# Antibody replacements against D-alanine–poly(phosphoribitol) ligase subunit 2

The target is subunit 2 of bacterial D-alanine–poly(phosphoribitol) ligase, a small carrier protein. Its site combines short helical stretches with neighbouring loops, mixing hydrophobic and acidic side chains.

Target sequence: METLLKILAELRPDVDFEENKELVDSGELDSFDIVSLVGELCEAYEIQIGAEDIIPENFNSVEAIMALVKRLQED

Starting antibody Fv: VH: QVQLQQSGPELVKPGASVKISCKASGYTFTSYDISWVKQRPGEGPEWIGRINPKSGRTSSTGKFKDKATLTADKSSNTAYIHLSSLTSEDSAVYFCARTDLRGFLDYWGQGTTLTVSS VL: DIQMTQSPASLSASVGEAVTITCRLSENDLAAVAWYQQKQGKSPQLLVYRDGKLGEGVPSRFSGSGSGTQFSLKINSLQPEDFGTYYCQHLSYEPYTFGGGTKLEIK

A model of the two together, with the target as the first chain:
Amino acid sequence: METLLKILAELRPDVDFEENKELVDSGELDSFDIVSLVGELCEAYEIQIGAEDIIPENFNSVEAIMALVKRLQED
Amino acid sequence: QVQLQQSGPELVKPGASVKISCKASGYTFTSYDISWVKQRPGEGPEWIGRINPKSGRTSSTGKFKDKATLTADKSSNTAYIHLSSLTSEDSAVYFCARTDLRGFLDYWGQGTTLTVSS
Amino acid sequence: DIQMTQSPASLSASVGEAVTITCRLSENDLAAVAWYQQKQGKSPQLLVYRDGKLGEGVPSRFSGSGSGTQFSLKINSLQPEDFGTYYCQHLSYEPYTFGGGTKLEIK
Repeated sequence: METLLKILAELRPDVDFEENKELVDSGELDSFDIVSLVGELCEAYEIQIGAEDIIPENFNSVEAIMALVKRLQED
Repeated sequence: QVQLQQSGPELVKPGASVKISCKASGYTFTSYDISWVKQRPGEGPEWIGRINPKSGRTSSTGKFKDKATLTADKSSNTAYIHLSSLTSEDSAVYFCARTDLRGFLDYWGQGTTLTVSS
Repeated sequence: DIQMTQSPASLSASVGEAVTITCRLSENDLAAVAWYQQKQGKSPQLLVYRDGKLGEGVPSRFSGSGSGTQFSLKINSLQPEDFGTYYCQHLSYEPYTFGGGTKLEIK
């Protein structure tokens, strides 16, 4: 969790990630942010994120992102 | 209904520039990227690049970085491709397409035929 | 860049037959492939994306499958309106390149 929050803060220091539950749906994170975030998550958590995982439901909140990471770590 | 309406055909001379428009309707323009695709006669589609209309950020292939400039106007729900220093190799149909977060192109414009002729 | 090899390059089949078109990627790709249909003189239309999800209004006779480096588009019970050219596109990372296409003709 701490690692995820650090990644997010470095990616977009202007965004309040903990209060926003529509990060993608609201447009606070754009498509370019998602590409960068996926790269950072793959490296930090030693996971692989495929295109089937790149959907708004998995990225709209910190909780959703952490849940995605945990699922992919258990693979 | 999602629609992407492109500007009409263009006939231009070598060395000129052209700007093709893609007006979006039926969805929230700033929520999706717009990709541009080139297709020469008898060939498959060639992905040029994409723009995020909300942020204005763009990405394009190296082949097109000096040829094409992508812009968007949020107030008119319109994306543009500007093609410069035109040659006969630029003669093609150019499509705009709405781009899902995952990169696939779910709605396409009708295409704009560009003919570069001396 | 990921290279996309479609096969066959062209295909003749009769109405009512089933056909399969394949797309091979040059490297192991964790991203799914999208499939498009283009009729003569028209823009491409999305058919299949991700794990075989159909685009809006696409008939259930179309299906996509595959993993790793090989992906397939199947058309069950071919109809006259299925005549055209089919393209795959990888969705892994930019550039999102297309395959060379498969032209489907009525026998």

Numbering runs sequentially along each chain, and antibody residues are marked heavy or light. All structures and binding effects here are computed predictions, not measurements. The starting design, our initial running best, has no reliably placed complex.

## Heavy D33S + L105K + D106F

This variant ranks lower than the start. It removes acids from CDR-H1 and CDR-H3 and adds a lysine, but docking stays too uncertain for contacts to explain why.

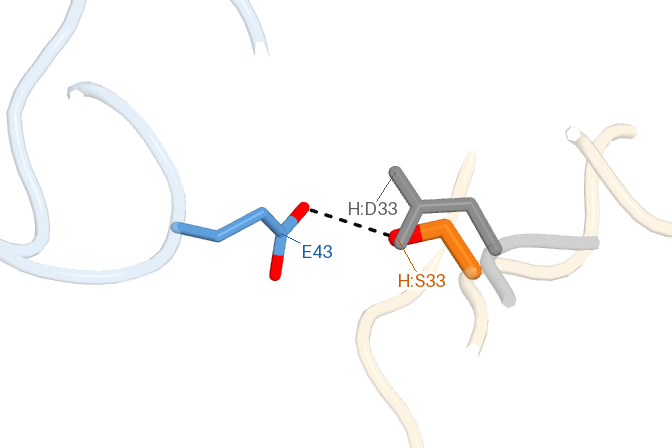
Heavy D33S near target E43, with the old binder overlaid on the new pose; close-ups show old side chains gray, new ones orange and target residues blue. Only one of the repeated predictions is pictured each time, with dashes for its possible hydrogen bonds; some don't hold up in repeat predictions, and the text doesn't count them.

## Heavy N52Y + T58V + L101Y

Predicted binding is reduced. Two tyrosines and a valine in CDR-H2 and CDR-H3 leave the binding mode unresolved.

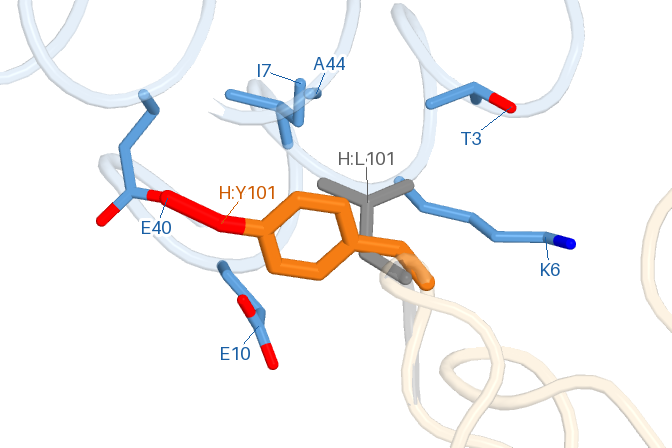
Heavy L101Y with target K6, I7, E10 and E40, the old binder overlaid on the new pose.

## Heavy R57Y + T58F + R102M

These replacements are predicted to diminish binding. Trading two arginines and a threonine for greasier side chains yields no dependable pose, so the start remains the running best.

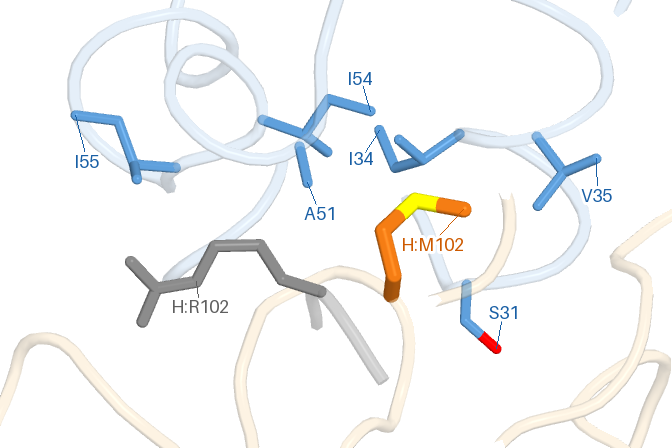
Heavy R102M with target I34, V35, A51 and I54.

## Heavy T58F + R102L + light A32F

Predicted binding is improved, and this becomes the running best. A defined complex emerges: heavy L102 in CDR-H3 rests on target A51 and I54, while light F32 in CDR-L1 covers target G50, A51 and I54. Heavy F58 only grazes target F32. The nonpolar patch plausibly suits leucine and phenylalanine better than charged arginine and tiny alanine, though no replacement is isolated.

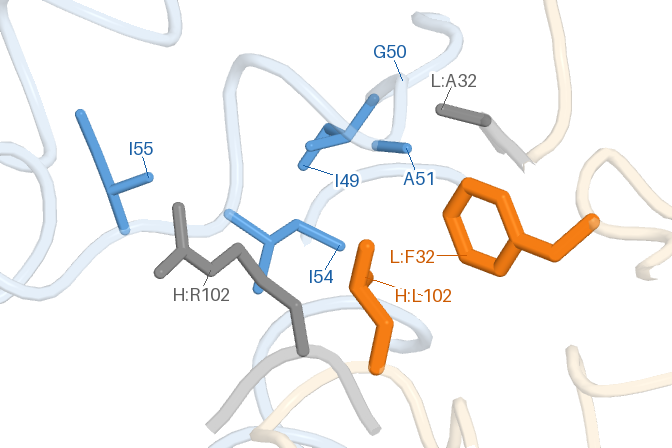
Heavy R102L and light A32F with target G50, A51 and I54.

## Heavy S55R + L101G + light R50G

Predicted affinity is much lower, and the pose becomes unreliable. Heavy S55 had hydrogen-bonded to target D30, and heavy L101 had lain against target S31 and P56; losing either could matter. Light R50 had no stable contact.

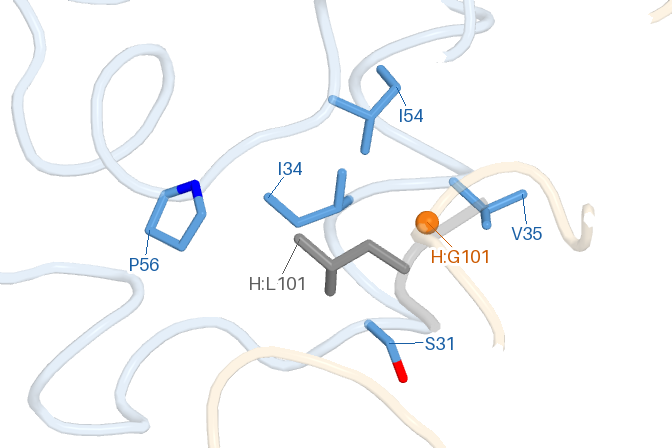
Heavy L101G with target S31, I34 and P56.

## Heavy S55N + light D51K

This variant ranks far lower, again without a dependable pose. Lysine should relieve the repulsion between light D51 and target E52, but any benefit is outweighed. Perhaps target D30 prefers the short hydroxyl of heavy S55 to asparagine.

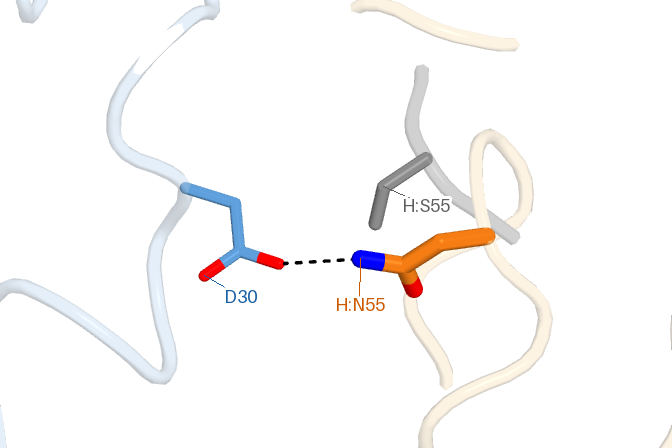
Heavy S55N beside target D30.

## Heavy T99G + light S92L

The pair is predicted to boost binding greatly and joins the running best. In CDR-L3, light L92 reaches target V35, where serine made no lasting contact. Heavy position 99 stays off the target, though glycine may alter the loop's shape. Elsewhere, heavy R50 gains a hydrogen bond to target S31, light R50 meets target A51, and light D51 bonds to that alanine's backbone.

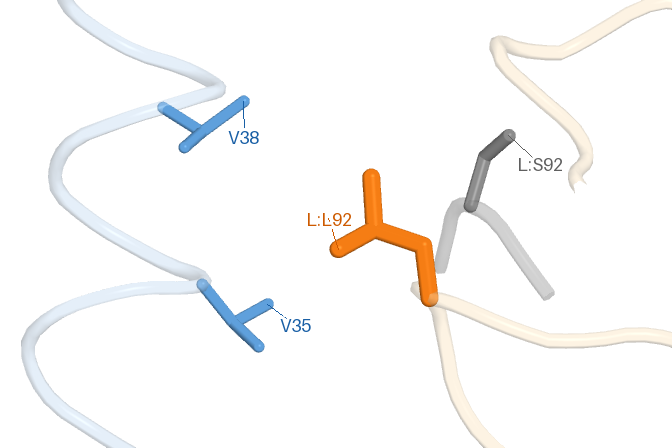
Light S92L with target V35 and V38.

## Heavy D106L + light D51A

Predicted binding is sharply reduced. Light A51 removes the charge conflict with target E52 but gives up the packing and backbone hydrogen bond at target A51. That loss is the likelier cause, since heavy position 106 has no steady contact either way.

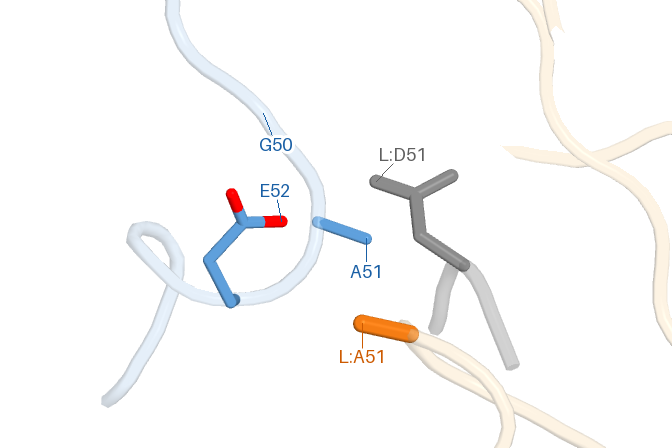
Light D51A with target G50, A51 and E52.

## Heavy S59T + light F32I + E94L

This combination ranks much lower. Light I32 keeps only target A51 of the patch the ring covered. Heavy T59 still meets target F32 and light L94 now leans on it too, while heavy N52 replaces heavy S55 in bonding to target D30. The new contacts apparently fail to compensate.

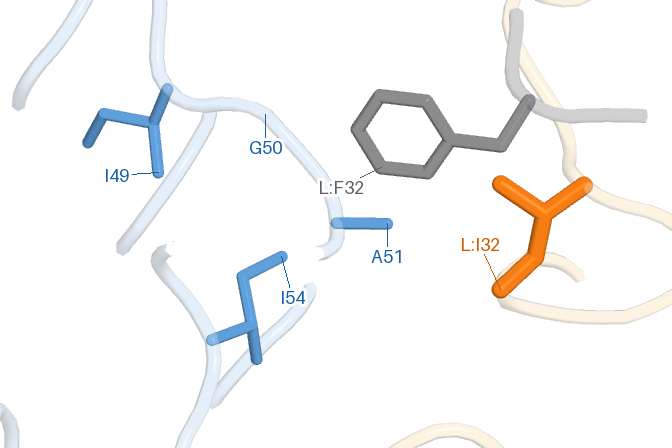
Light F32I with target G50, A51 and I54.

## Heavy D33G + light L92F + Y93A

Predicted affinity is lower. Light F92 extends beyond target V35 to I34, V38 and I54, but light A93 leaves target V35, and heavy G33 cannot keep aspartate's hydrogen bond to target S31. Heavy S55 and light D51 also lose their bonds, so the phenylalanine's own value is unclear.

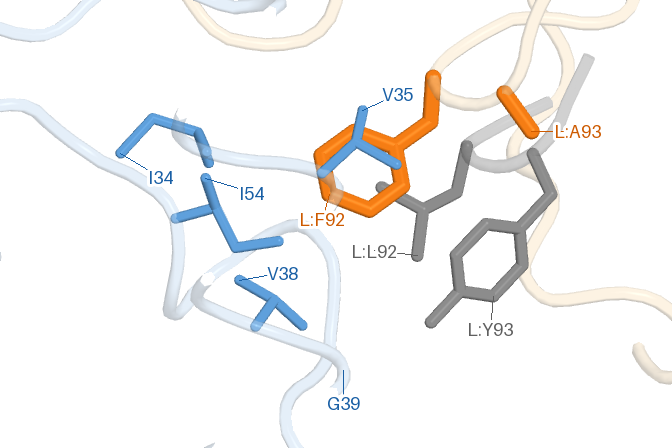
Light L92F and Y93A with target I34, V35, V38 and I54.

## Heavy K54Q + L101P + light F32D

These replacements are predicted to diminish binding. Heavy P101 merely brushes target S31 and V35, whereas leucine lay on V24 and P56. Light D32 abandons the nonpolar patch, probably a poor setting for a carboxylate, and heavy Q54 loses touch with target G27.

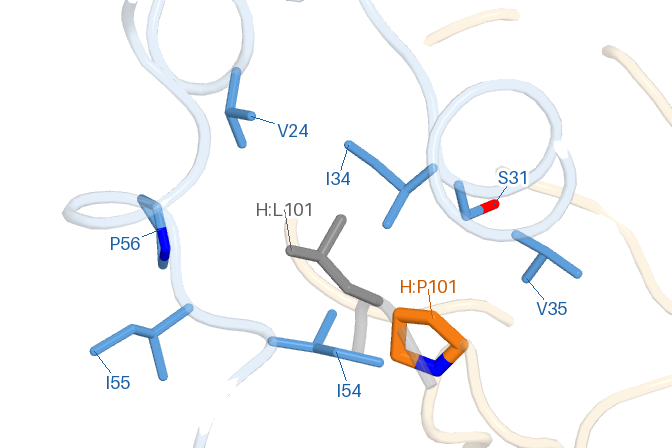
Heavy L101P with target V24, S31, V35 and P56.

## Heavy K54G + G103N + D106L

This variant ranks higher and becomes the running best. Direct contacts explain little: heavy G54 leaves target G27, heavy N103 just skims target S31, and heavy L106 stays off the target. Heavy L101 now reaches target I54, so CDR-H3 may sit better. Carrying heavy D106L here also strengthens the suspicion that light D51A caused the earlier drop.

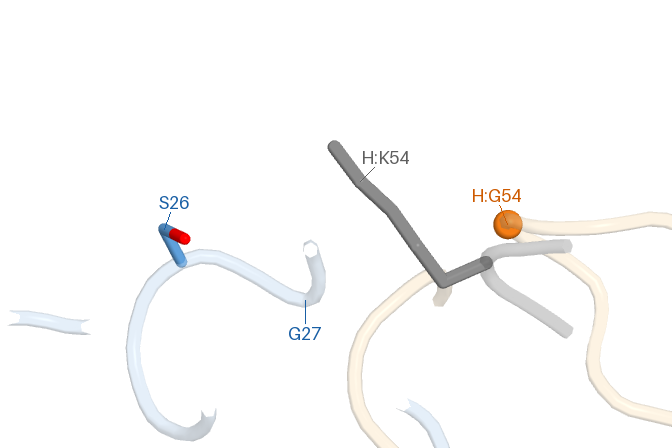
Heavy K54G with target S26 and G27.

## Heavy R50K + R57Y + light F32S

Predicted binding is essentially unchanged, so the running best stays. Heavy K50 loses arginine's hydrogen bond to target S31, heavy Y57 forfeits salt bridges to target D30 and D33, and light S32 leaves its patch. However, the pose shifts, and heavy T30 and S31 bond to target D25. This different arrangement may offset the losses.

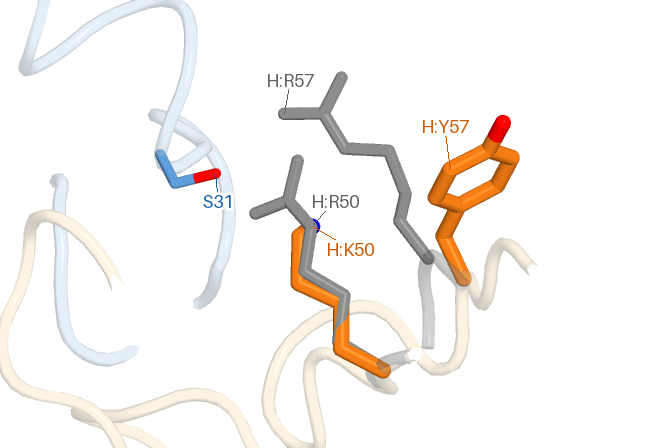
Heavy R57Y and R50K with target S31, the old binder overlaid on the new pose.

## Heavy F58R + S59E + L102Q

Predicted affinity is far lower. Heavy R58, like the phenylalanine, hardly meets target F32, while heavy E59 moves against it. Heavy Q102 retains target A51 and I54 and adds a backbone hydrogen bond to A51, but light R50 loses its bonds to both, and light L92 leaves target V35. Polar groups on these nonpolar surfaces may cost more than one new bond returns.

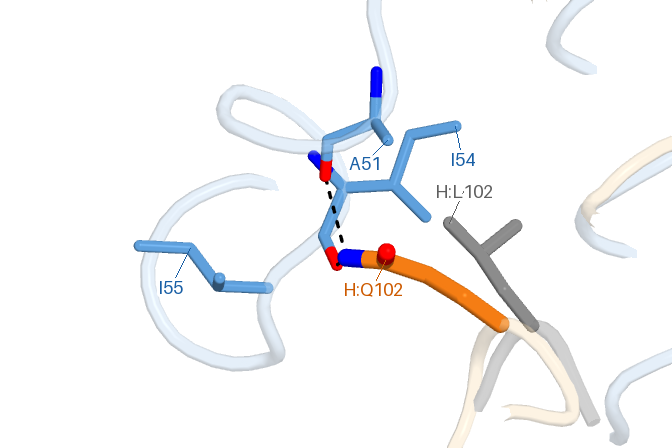
Heavy L102Q with target A51, I54 and I55.

## Heavy N52H + L101K

The pair ranks far lower, with no trustworthy pose. Heavy N52 had only skimmed target D30 and F32, whereas heavy L101 nestled among target V24, I34, I54 and I55. Putting a charge into that hydrophobic cluster is the likelier problem.

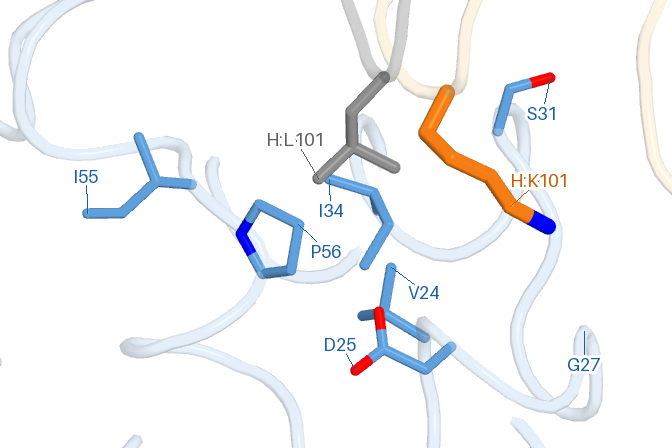
Heavy L101K with target V24, I34 and I55.

## Heavy F58T + light F32V

Predicted binding is greatly reduced. Heavy position 58 remains marginal, but light V32 loses the ring's hold on target G50, A51 and I54, and light L92 slips off target V35.

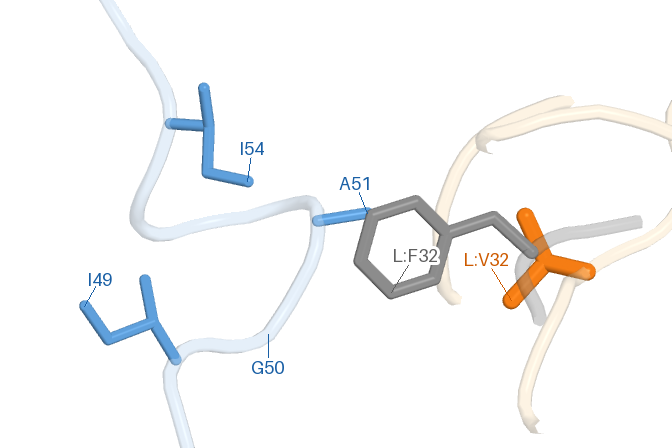
Light F32V with target G50, A51 and I54.

## Heavy F58T + light F32A

Predicted affinity is lower, though the drop is milder than with valine. Light A32 only grazes target A51, and light L92 again leaves target V35. These two variants differ only at light 32, so size alone cannot be the explanation; a β-branched side chain may fit poorly, consistent with the isoleucine variant.

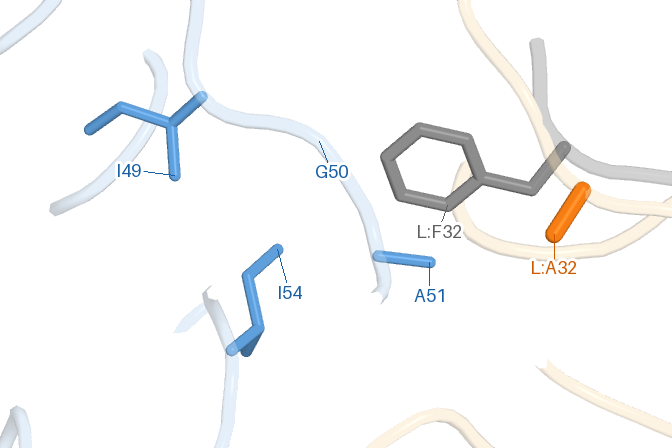
Light F32A with target G50, A51 and I54.

## What this target wants

The best design carries heavy K54G + T58F + T99G + R102L + G103N + D106L and light A32F + S92L. It ranks far higher than the start, with a confidently modelled interface.

Its sequence: VH: QVQLQQSGPELVKPGASVKISCKASGYTFTSYDISWVKQRPGEGPEWIGRINPGSGRFSSTGKFKDKATLTADKSSNTAYIHLSSLTSEDSAVYFCARGDLLNFLLYWGQGTTLTVSS VL: DIQMTQSPASLSASVGEAVTITCRLSENDLAFVAWYQQKQGKSPQLLVYRDGKLGEGVPSRFSGSGSGTQFSLKINSLQPEDFGTYYCQHLLYEPYTFGGGTKLEIK

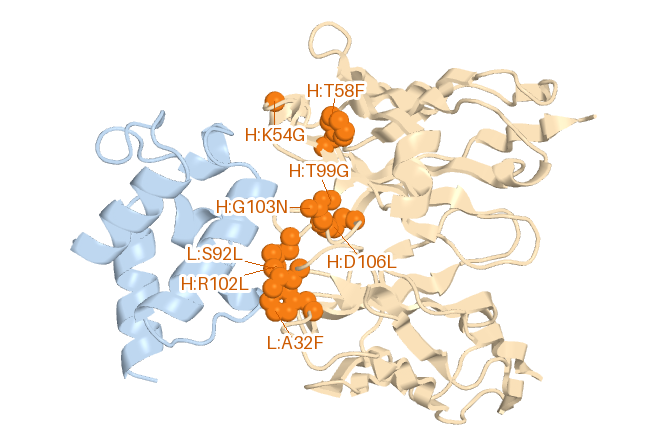
The final complex, with the target pale blue, the binder pale orange and side chains differing from the start as orange spheres.

The predictions favor a hydrophobic centre: heavy L101 against target V24, I34, I54 and I55, heavy L102 and the light F32 ring over target A51 and I54, and light L92 and Y93 on target V35.

Around it, they favor well-placed polar groups. Heavy D33 and R50 hydrogen-bond to target S31, heavy S55 bonds to target D30, heavy R57 pairs with target D30 and D33 despite nearby target R12, and light R50 bonds to the backbone at target A51 and I54. The heavy arginines and light F32 look replaceable only in a shifted pose, with no predicted gain.

The predictions argue against charge, glycine or proline at heavy 101, polar residues at heavy 102, smaller side chains at light 32 in this pose, and replacing heavy S55 or light D51. Because replacements came in groups, these preferences remain inferences.